# Tuning a nanobody against peptide deformylase

The starting design was a 113-residue nanobody, modelled with its three binding loops (CDR1, CDR2 and CDR3) against a helix and the neighbouring loops and strand of a peptide deformylase from Planctomycetota. All the structures and effects on binding described here came from computer prediction, and none from a laboratory experiment.

Target sequence: MEILLYPDPRLQVACTPVGEVDGSVRALVGRMLELMFAHRGVGLAAPQVGVAARLFVASPGFDPEDCRVFINPRIVAASGVQEGDEGCLSFPEISCKLKRSARVTIEALDLAGRTFSQEAEELAARIYQHEIDHLDGRLLVDRMGSMARLAHRRALRDLQQRFEKARTT

Starting nanobody: QVQLVESGGGLVQPGRSLRLSCAASGYDISDLMMAWYRQAPGKQRELVASIFASGRAMYADSVKGRFTISRDNGKNTVYLQMNSLKPEDTAVYYCNVIVEGYWGQGTQVTVSS

In silico complex, binder last:
């Protein structure tokens, strides 16, 4: 299992809700958490590992004590505005300033299949909005404005060329 | 019913070793991240070590090189090998399923001369 990089088309699929939270879902979560930590990430969505399921894992504090799993998440409330740097494991070495809601409330299932509601602010809110974008097939590049895309045009082109080269070999 | 049962604690002299075990029942821990925590009297509980399903481990700085976390998924069990014990390691040690939040009752480790 490895992290998919832009522009792999599997990153841009609309993910399907998880039906039963079973042993295969637990195995996916365990592998995603390990991969997230290995690459020093604070969030990872299932499409980033080639699975079109509506789930993500996160550790906003980059700490085992702060591991979270959101299955079939949806934002049910959002307020305020924040602007800050945002990166993505599927866009290595690219970071740009993005506006996000400062506070969100998310409803999701846990690994026991139970519904829960969680409020998040600032960094955690940013991470969760980023991961939910992945589940809707929306990427960092889709949130960039014209200036950010121009500033990173070479890096984006390099990723595209790397993907095209891998396809032909 | 999910149960985590820690064992292997005791009273030992500084510089000695202990091996803790955490046996899980009622829940398959094979695919999940597991951890050992400790709580000394009057202090907050702190993370000591954690282990991924693959067997890859992470450690608190205070125990690196002295403690080793391991797992035997066939026995649904996690271990903590504690070498070169110091009085500062005195605490109740707890096993935990990281994402699920299941906790054991703890096992006392006392390091005293």
């Amino acid at each position: 299992m490895e992290i998919l990089l832009y522009p792999d088309p599997r990153l841009q699929v609309a993910c399907t809700p998880v039906g039963e939270v079973d042993g295969s879902v637990r195995a996916l979560v365990g592998r995603m958490l390990e991969l997230m930590f290995a690459h020093r990430g604070v969030g990872l969505a299932a499409p980033q590992v080639g699975v079109a399921a509506r789930l993500f894992v996160a550790s906003p504090g980059f700490d085992p004590e702060d591991c979270r799993v959101f299955i079939n998440p949806r934002i049910v409330a959002a307020s305020g505005v924040q602007e800050g740097d945002e990166g993505c494991l599927s866009f290595p070495e690219i970071s740009c300033k993005l506006k996000r809601s400062a506070r969100v409330t998310i409803e999701a299932l846990d690994l026991a299949g139970r519904t829960f509601s969680q409020e998040a602010e600032e960094l955690a809110a940013r991470i969760y909005q980023h991961e939910i974008d992945h589940l809707d097939g929306r990427l960092l590049v889709d949130r960039m404005g014209s200036m950010a895309r121009l500033a990173h045009r070479r890096a984006l082109r390099d990723l595209q060329q790397r993907f095209e080269k891998a396809r032909t070999t | 019913q999910v149960q985590l049962v820690e064992s292997g604690g005791g009273l030992v002299q500084p510089g000695r070793s202990l091996r803790l075990s955490c046996a899980a029942s009622g829940y398959d821990i094979s695919d999940l991240m597991m951890a050992w925590y400790r709580q000394a009297p009057g202090k907050q509980r702190e993370l000591v070590a954690s282990i991924f399903a693959s067997g890859r481990a992470m450690y608190a700085d205070s125990v690196k090189g002295r403690f080793t976390i391991s797992r035997d998924n066939g026995k649904n069990t996690v271990y903590l090998q504690m070498n070169s014990l110091k009085p500062e390691d005195t605490a109740v040690y707890y096993c935990n399923v990281i994402v699920e939040g299941y906790w054991g009752q703890g096992t006392q480790v006392t390091v005293s001369s």

Residues are numbered sequentially along each chain, without an antibody numbering scheme. In CDR1, Y27 and D31 rested on the target's helix at R26 and A27. Further along that helix, F52 of CDR2 lay against the target's E34 and F37, and S54 hydrogen-bonded to E34. The nanobody's M33, Y37, L47, S50 and M58 gathered around the target's P64–E65 loop. In CDR3, I98, V99 and E100 together covered the target's P64, C67, V69 and L111.

Each variant was built on the best design up to that point, called the parent sequence, and compared with it.

## The CDR2 turn and CDR3

Let's talk about A53→G and V99→L, which came together. A53 had no steady contact with the target, while V99 touched the target's V69 and L111. The pair was predicted to help binding a great deal, and this variant became the parent sequence.

L99 kept both of valine's partners and added the target's C67 and R68, while G53 only grazed E34. The nanobody's E100 gained a salt bridge to the target's R26, though Y37, S50 and I98 loosened their hold on the P64–E65 loop. Leucine's extra reach plausibly filled a largely hydrophobic patch better, but the two changes were not tested separately.

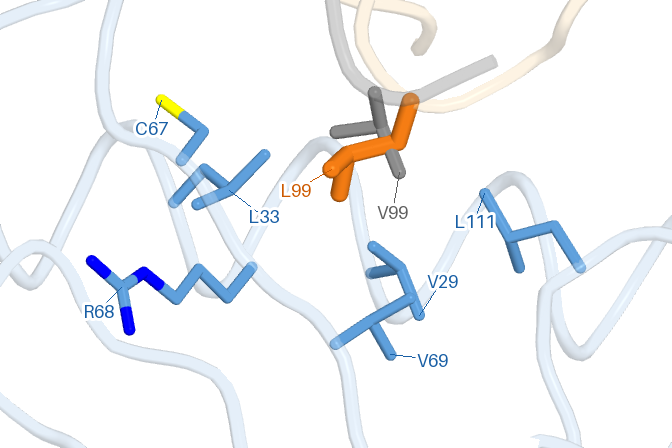
V99→L beside the target's V29, L33, C67, R68, V69 and L111, with the old side chain gray, the new one orange and the target's residues blue. The close-ups each come from a single predicted structure, whose polar contacts are dashed; a bond that most other predictions lack is treated as absent in the text.

Next came S54→G, at a serine that hydrogen-bonded to the target's E34 through both backbone and side chain. Relative to the parent sequence, it weakened the predicted association and was set aside. Glycine kept only the backbone bond. The nanobody's R56 picked up contacts with the target's E34 and A38, but in CDR3, I98 lost the target's C67 and L99 lost R68. In this setting, the missing hydroxyl and the looser CDR3 may have outweighed the gains.

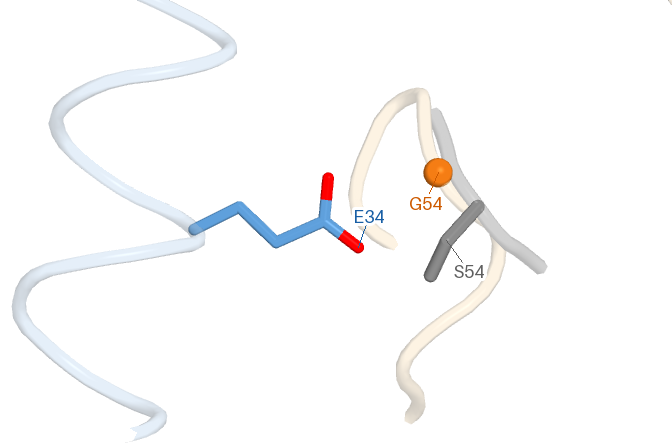
S54→G beside the target's E34.

G101→D altered a CDR3 residue that had no steady contact with the target. In the computational screen, it was predicted to strengthen binding greatly, and it joined the parent sequence. D101 made no steady contact either, so the contacts don't explain the gain. Aspartate is less flexible than glycine and might have steadied the loop, but that is a guess.

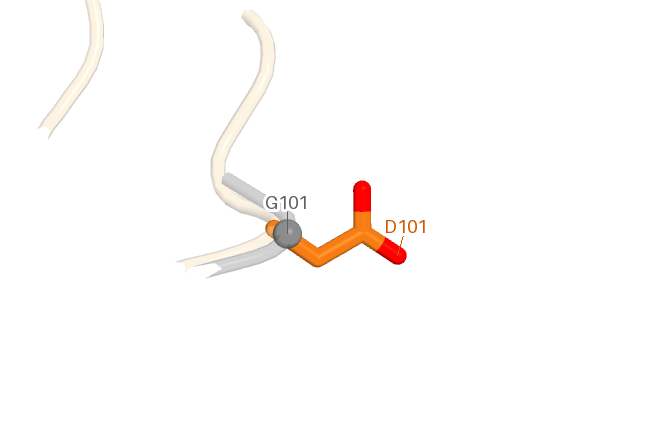
G101→D, with no target residue close enough to be drawn.

## CDR1 and CDR2 along the helix

The next variant combined Y27→L, F52→L and S54→Y. Y27 had leaned on the target's R26, F52 had covered E34 and F37, and S54 had bonded to E34. When it came to this trio, predicted binding got far worse, and the parent sequence stayed. The model could not place the nanobody reliably, so there were no new contacts to read. Two aromatic rings had gone and a bulky one had appeared in a tight turn, and any of these might have been responsible.

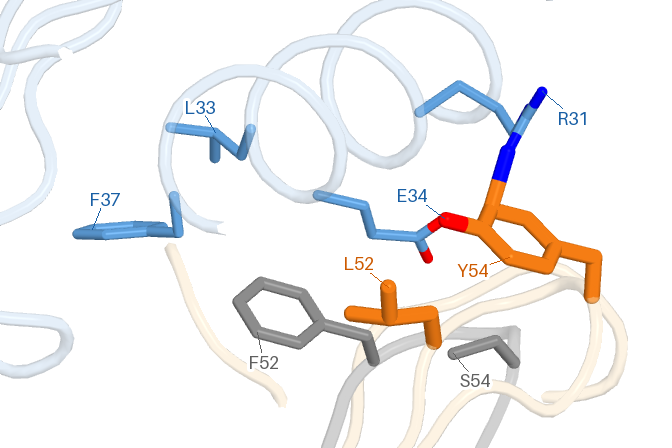
F52→L and S54→Y near the target's R31, L33, E34 and F37.

L32→F and F52→W enlarged two side chains, the first lying against the target's R26 and the second against E34 and F37. If I had to sum up the prediction in a word, it'd be worse, and by a wide margin. Neither change was kept.

Both new rings held the old contacts, and W52 also reached the target's L33. The nanobody's Y27, Y37 and L99 each gained an interaction too. However, its M33 lost the target's L33, L47 lost P64, and M58 lost F37. The added bulk may have nudged the nanobody out of a snug fit, which shows why a new contact has to be weighed against what happens around it.

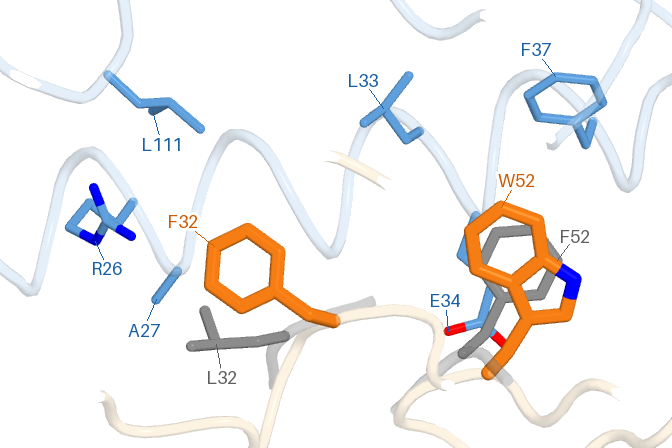
F52→W and L32→F among the target's R26, A27, L33, E34, F37 and L111.

Let's turn to D31→G, where the aspartate had been resting against the target's A27 and R31. This single change was predicted to hurt binding badly and was dropped. Glycine merely brushed the target's A27, G30 and R31. The likely cost was losing a side chain that both met the helix and put a negative charge beside an arginine, though a floppier CDR1 could also have contributed.

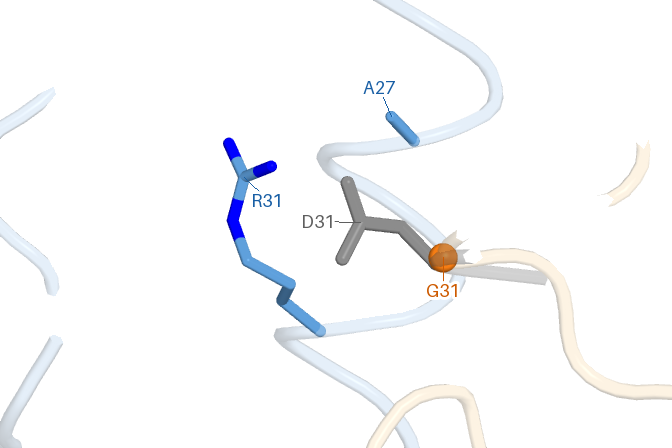
D31→G beside the target's A27 and R31.

## The hydrophobic patch and its borders

Y27→R, S50→G and L99→F arrived as a set. Y27 had touched the target's R26, S50 had only skimmed P64, and L99 had nestled among C67, R68, V69 and L111. Compared with the parent sequence, the set sharply weakened the modelled association and went no further. No trustworthy binding arrangement emerged. An arginine next to the target's R26 could have been repelled, and phenylalanine could have crowded the leucine's site, but neither idea was tested alone.

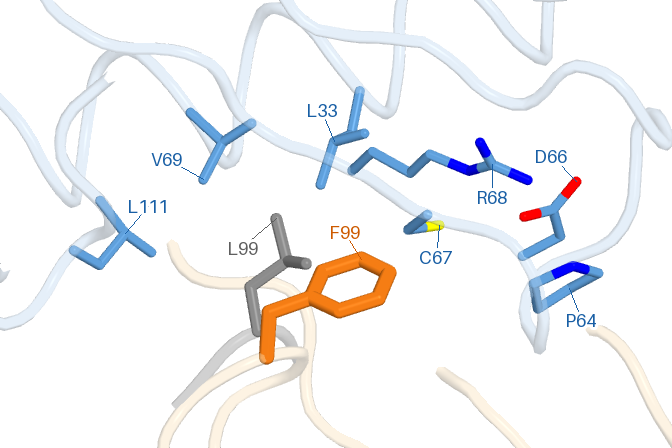
L99→F, laid onto the earlier design's pose, with the target's L33, P64, D66, C67, R68, V69 and L111.

Another variant carried F52→T, S54→N and E100→W. F52 and S54 had shared the target's E34, with F52 also on F37, while E100 had paired with R26 and touched L111. The screen predicted much weaker binding, so the parent sequence stood. The position of the nanobody became uncertain. Threonine offers far less surface than phenylalanine, and tryptophan cannot form a salt bridge, so there was more than one plausible cause.

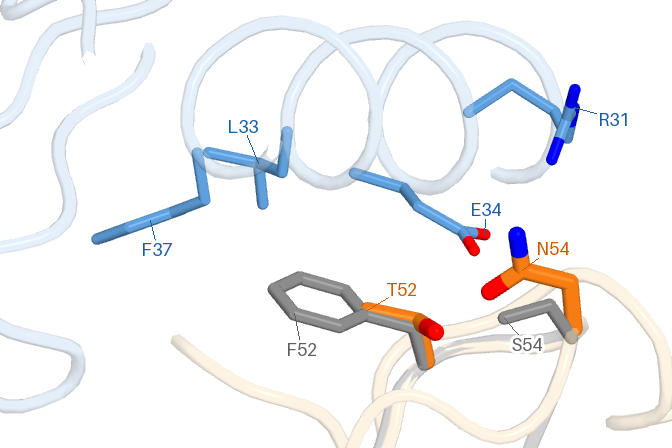
F52→T and S54→N, laid onto the earlier design's pose, with the target's R31, L33, E34 and F37.

I98→L swapped a residue touching the target's C67 for its isomer. With this change, predicted binding got far worse, and isoleucine was retained. The model no longer settled on a dependable complex. Since size and hydrophobicity were unchanged, shape probably mattered: isoleucine branches right next to the backbone, which affects both how it fits and how the loop leaves its strand.

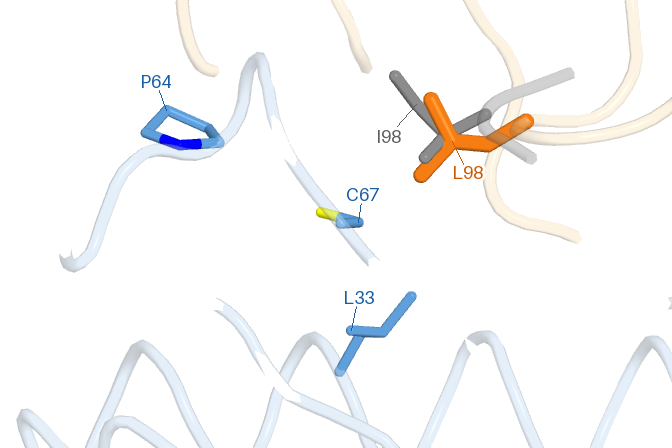
I98→L near the target's L33, P64 and C67.

M33→I, F52→A and L99→V followed. M33 had spanned the target's L33 and P64, F52 had lain on E34 and F37, and L99 had covered C67 through V69 as well as L111. The short version of the forecast was "much worse", and the variant was discarded. It could not be positioned with any certainty. All three replacements had less reach, which may have left gaps across the hydrophobic middle of the interface.

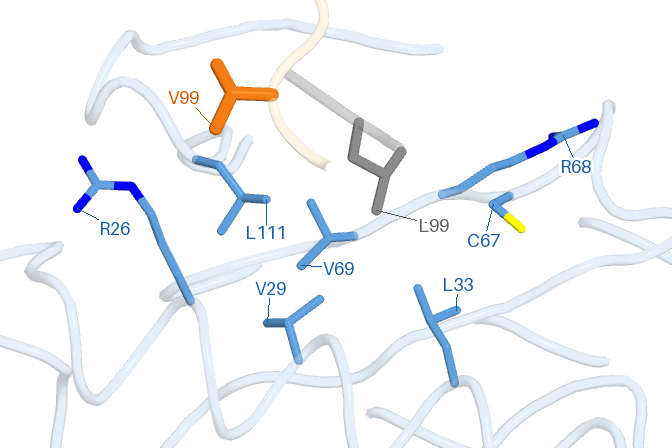
L99→V, laid onto the earlier design's pose, with the target's R26, V29, L33, C67, R68, V69 and L111.

## The two ends of the helix

Now consider F52→V, S54→G and R56→P, all in CDR2. F52 had sat on the target's E34 and F37, S54 had bonded to E34, and R56 had lightly touched E34, F37 and A38. Together they were predicted to hurt binding severely, and none was carried forward from this variant. The model found no convincing fit. Losing the ring at 52 was one possible cause, and proline's constraint on the backbone was another.

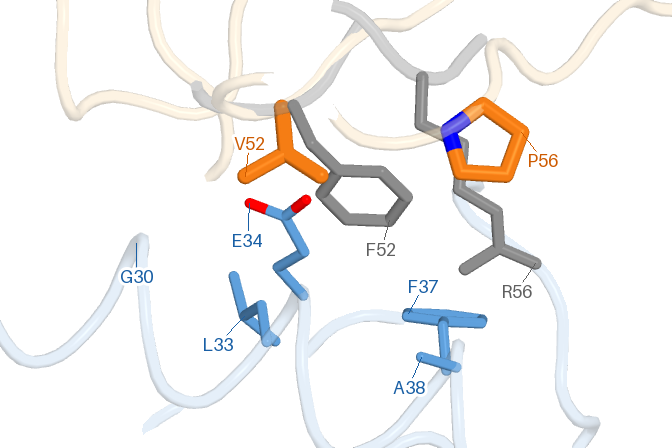
F52→V and R56→P, laid onto the earlier design's pose, with the target's G30, L33, E34, F37 and A38.

The next variant held L32→F, M33→I and E100→D. L32 and E100 had both engaged the target's R26, with E100 also on L111, and M33 had touched L33 and P64. Against the parent sequence, the expected association was far weaker, and the changes were rejected. The resulting complex was too uncertain to interpret. Aspartate keeps glutamate's charge but might have fallen short of R26, and the two CDR1 changes could have disturbed the packing nearby.

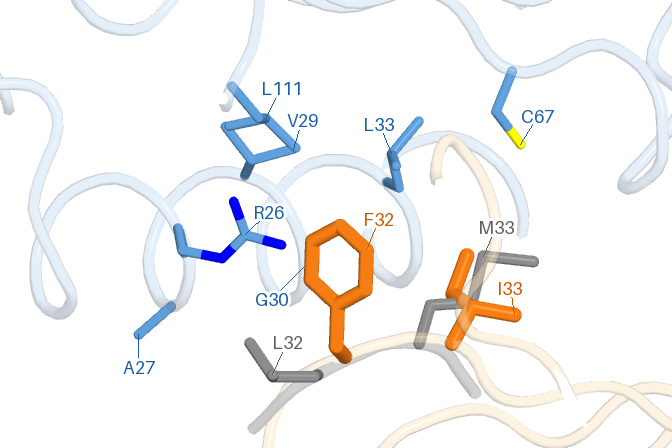
M33→I and L32→F with the target's R26, A27, V29, G30, L33, C67 and L111.

Y27→R and S54→I replaced the tyrosine on the target's R26 and the serine bonded to E34. The screen predicted a steep drop in binding, leaving the parent sequence in place. Again the nanobody had no reliable placement. Both changes looked like poor chemical matches, one setting a positive charge near an arginine and the other a branched, oily group near a glutamate, though their effects could not be separated.

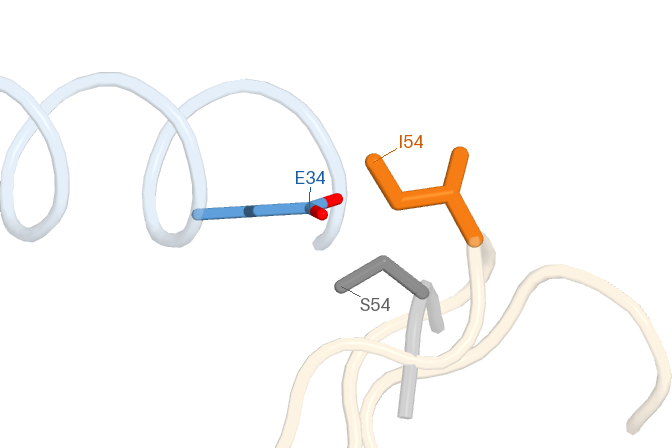
S54→I beside the target's E34.

Then came Y27→A, S54→G and R56→K. Y27 had rested on the target's R26, S54 had bonded to E34, and R56 had just reached E34, F37 and A38. For this combination, predicted binding got better, and it became the new parent sequence.

Neither the nanobody's A27 nor its K56 touched the target steadily, and G54 made a backbone hydrogen bond to E34. Elsewhere, the nanobody's Y102 gained a hydrogen bond to the target's R26, perhaps because removing the ring at 27 made room. No single change can take the credit. S54→G had been unfavourable alone in an earlier parent sequence, so its companions either offset that cost or altered its effect.

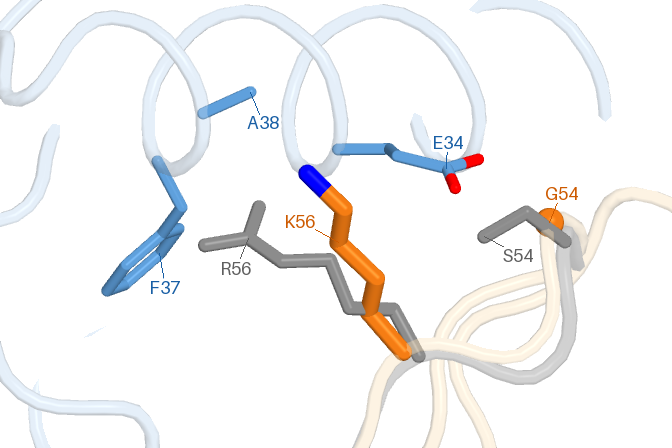
S54→G and R56→K near the target's E34, F37 and A38.

## Between the helix and the proline loop

G53→R, M58→Y and I98→V were tried together. G53 had been in faint contact with the target's E34, M58 had bridged F37 and P64, and I98 had touched C67. In a word, the prediction was worse, and heavily so, and the parent sequence held. No credible arrangement came out of the model. Arginine might have crowded the turn despite its charge suiting E34, tyrosine might have fitted poorly, or valine might have been too short.

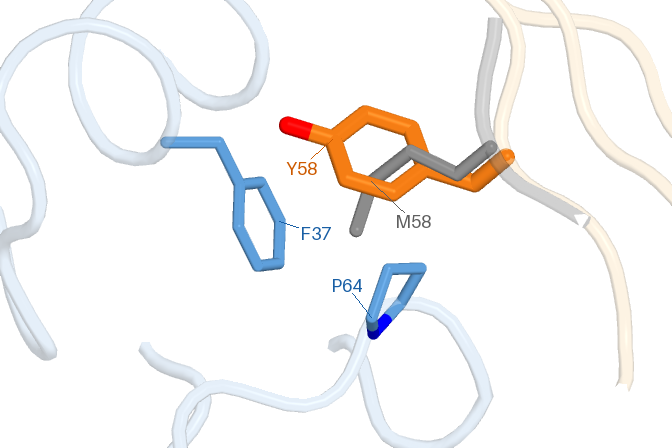
M58→Y beside the target's F37 and P64.

Let's look at M58→F on its own, again replacing the methionine between the target's F37 and P64. It was predicted to hurt binding substantially and was not kept. F58 held on to P64 but lost F37. The nanobody's D101 gained a salt bridge to the target's R114, but M33 lost P64, E100 lost L111, and Y102 lost its bond to R26. A rigid ring probably could not follow the gap as flexible methionine had, and the shift seems to have spread as far as CDR3.

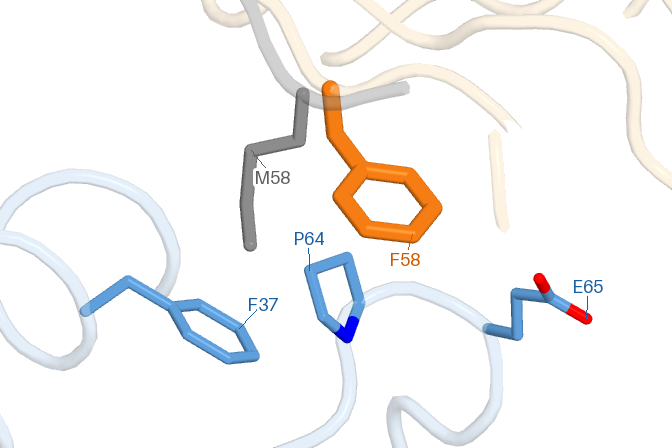
M58→F near the target's F37, P64 and E65.

## The whole interface

The best design overall carried Y27→A, A53→G, S54→G, R56→K, V99→L and G101→D. It was predicted to bind far better than the starting design, with a confidently modelled interface.

Final nanobody: QVQLVESGGGLVQPGRSLRLSCAASGADISDLMMAWYRQAPGKQRELVASIFGGGKAMYADSVKGRFTISRDNGKNTVYLQMNSLKPEDTAVYYCNVILEDYWGQGTQVTVSS

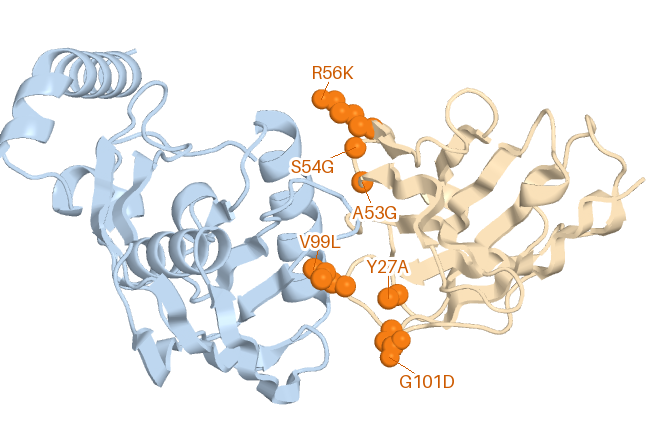
The final complex, with the target pale blue, the nanobody pale orange and the side chains that differ from the start as orange spheres.

Against this target, the predictions favoured a closely fitted hydrophobic centre. The nanobody's L99 covered the target's C67, R68, V69 and L111, with I98 beside it on C67. Flexible methionines at 33 and 58 linked the target's helix to P64, L47 lay against P64 and E65, and F52 covered L33, E34 and F37. The evidence was clearest for isoleucine at 98 and methionine at 58, where single changes were costly. Every variant that replaced F52 also fared badly, though always with other changes present.

Around that centre, the predictions favoured acidic and hydrogen-bonding partners for the target's arginines. In the final model, the nanobody's D31 formed a salt bridge with R31, while E100, Y102 and L32 engaged R26. The target's E34 took a backbone hydrogen bond from a CDR2 turn with small residues at 53 and 54. Aspartate was strongly preferred to glycine at 101, even without a steady contact.

The predictions argued against stripping the side chain from D31, reshaping I98 or putting a ring at 58. With less certainty, since these came in combinations, they also disfavoured arginine at 27, bulky residues at 53 and 54, and enlarging or shrinking the hydrophobic side chains that already fitted.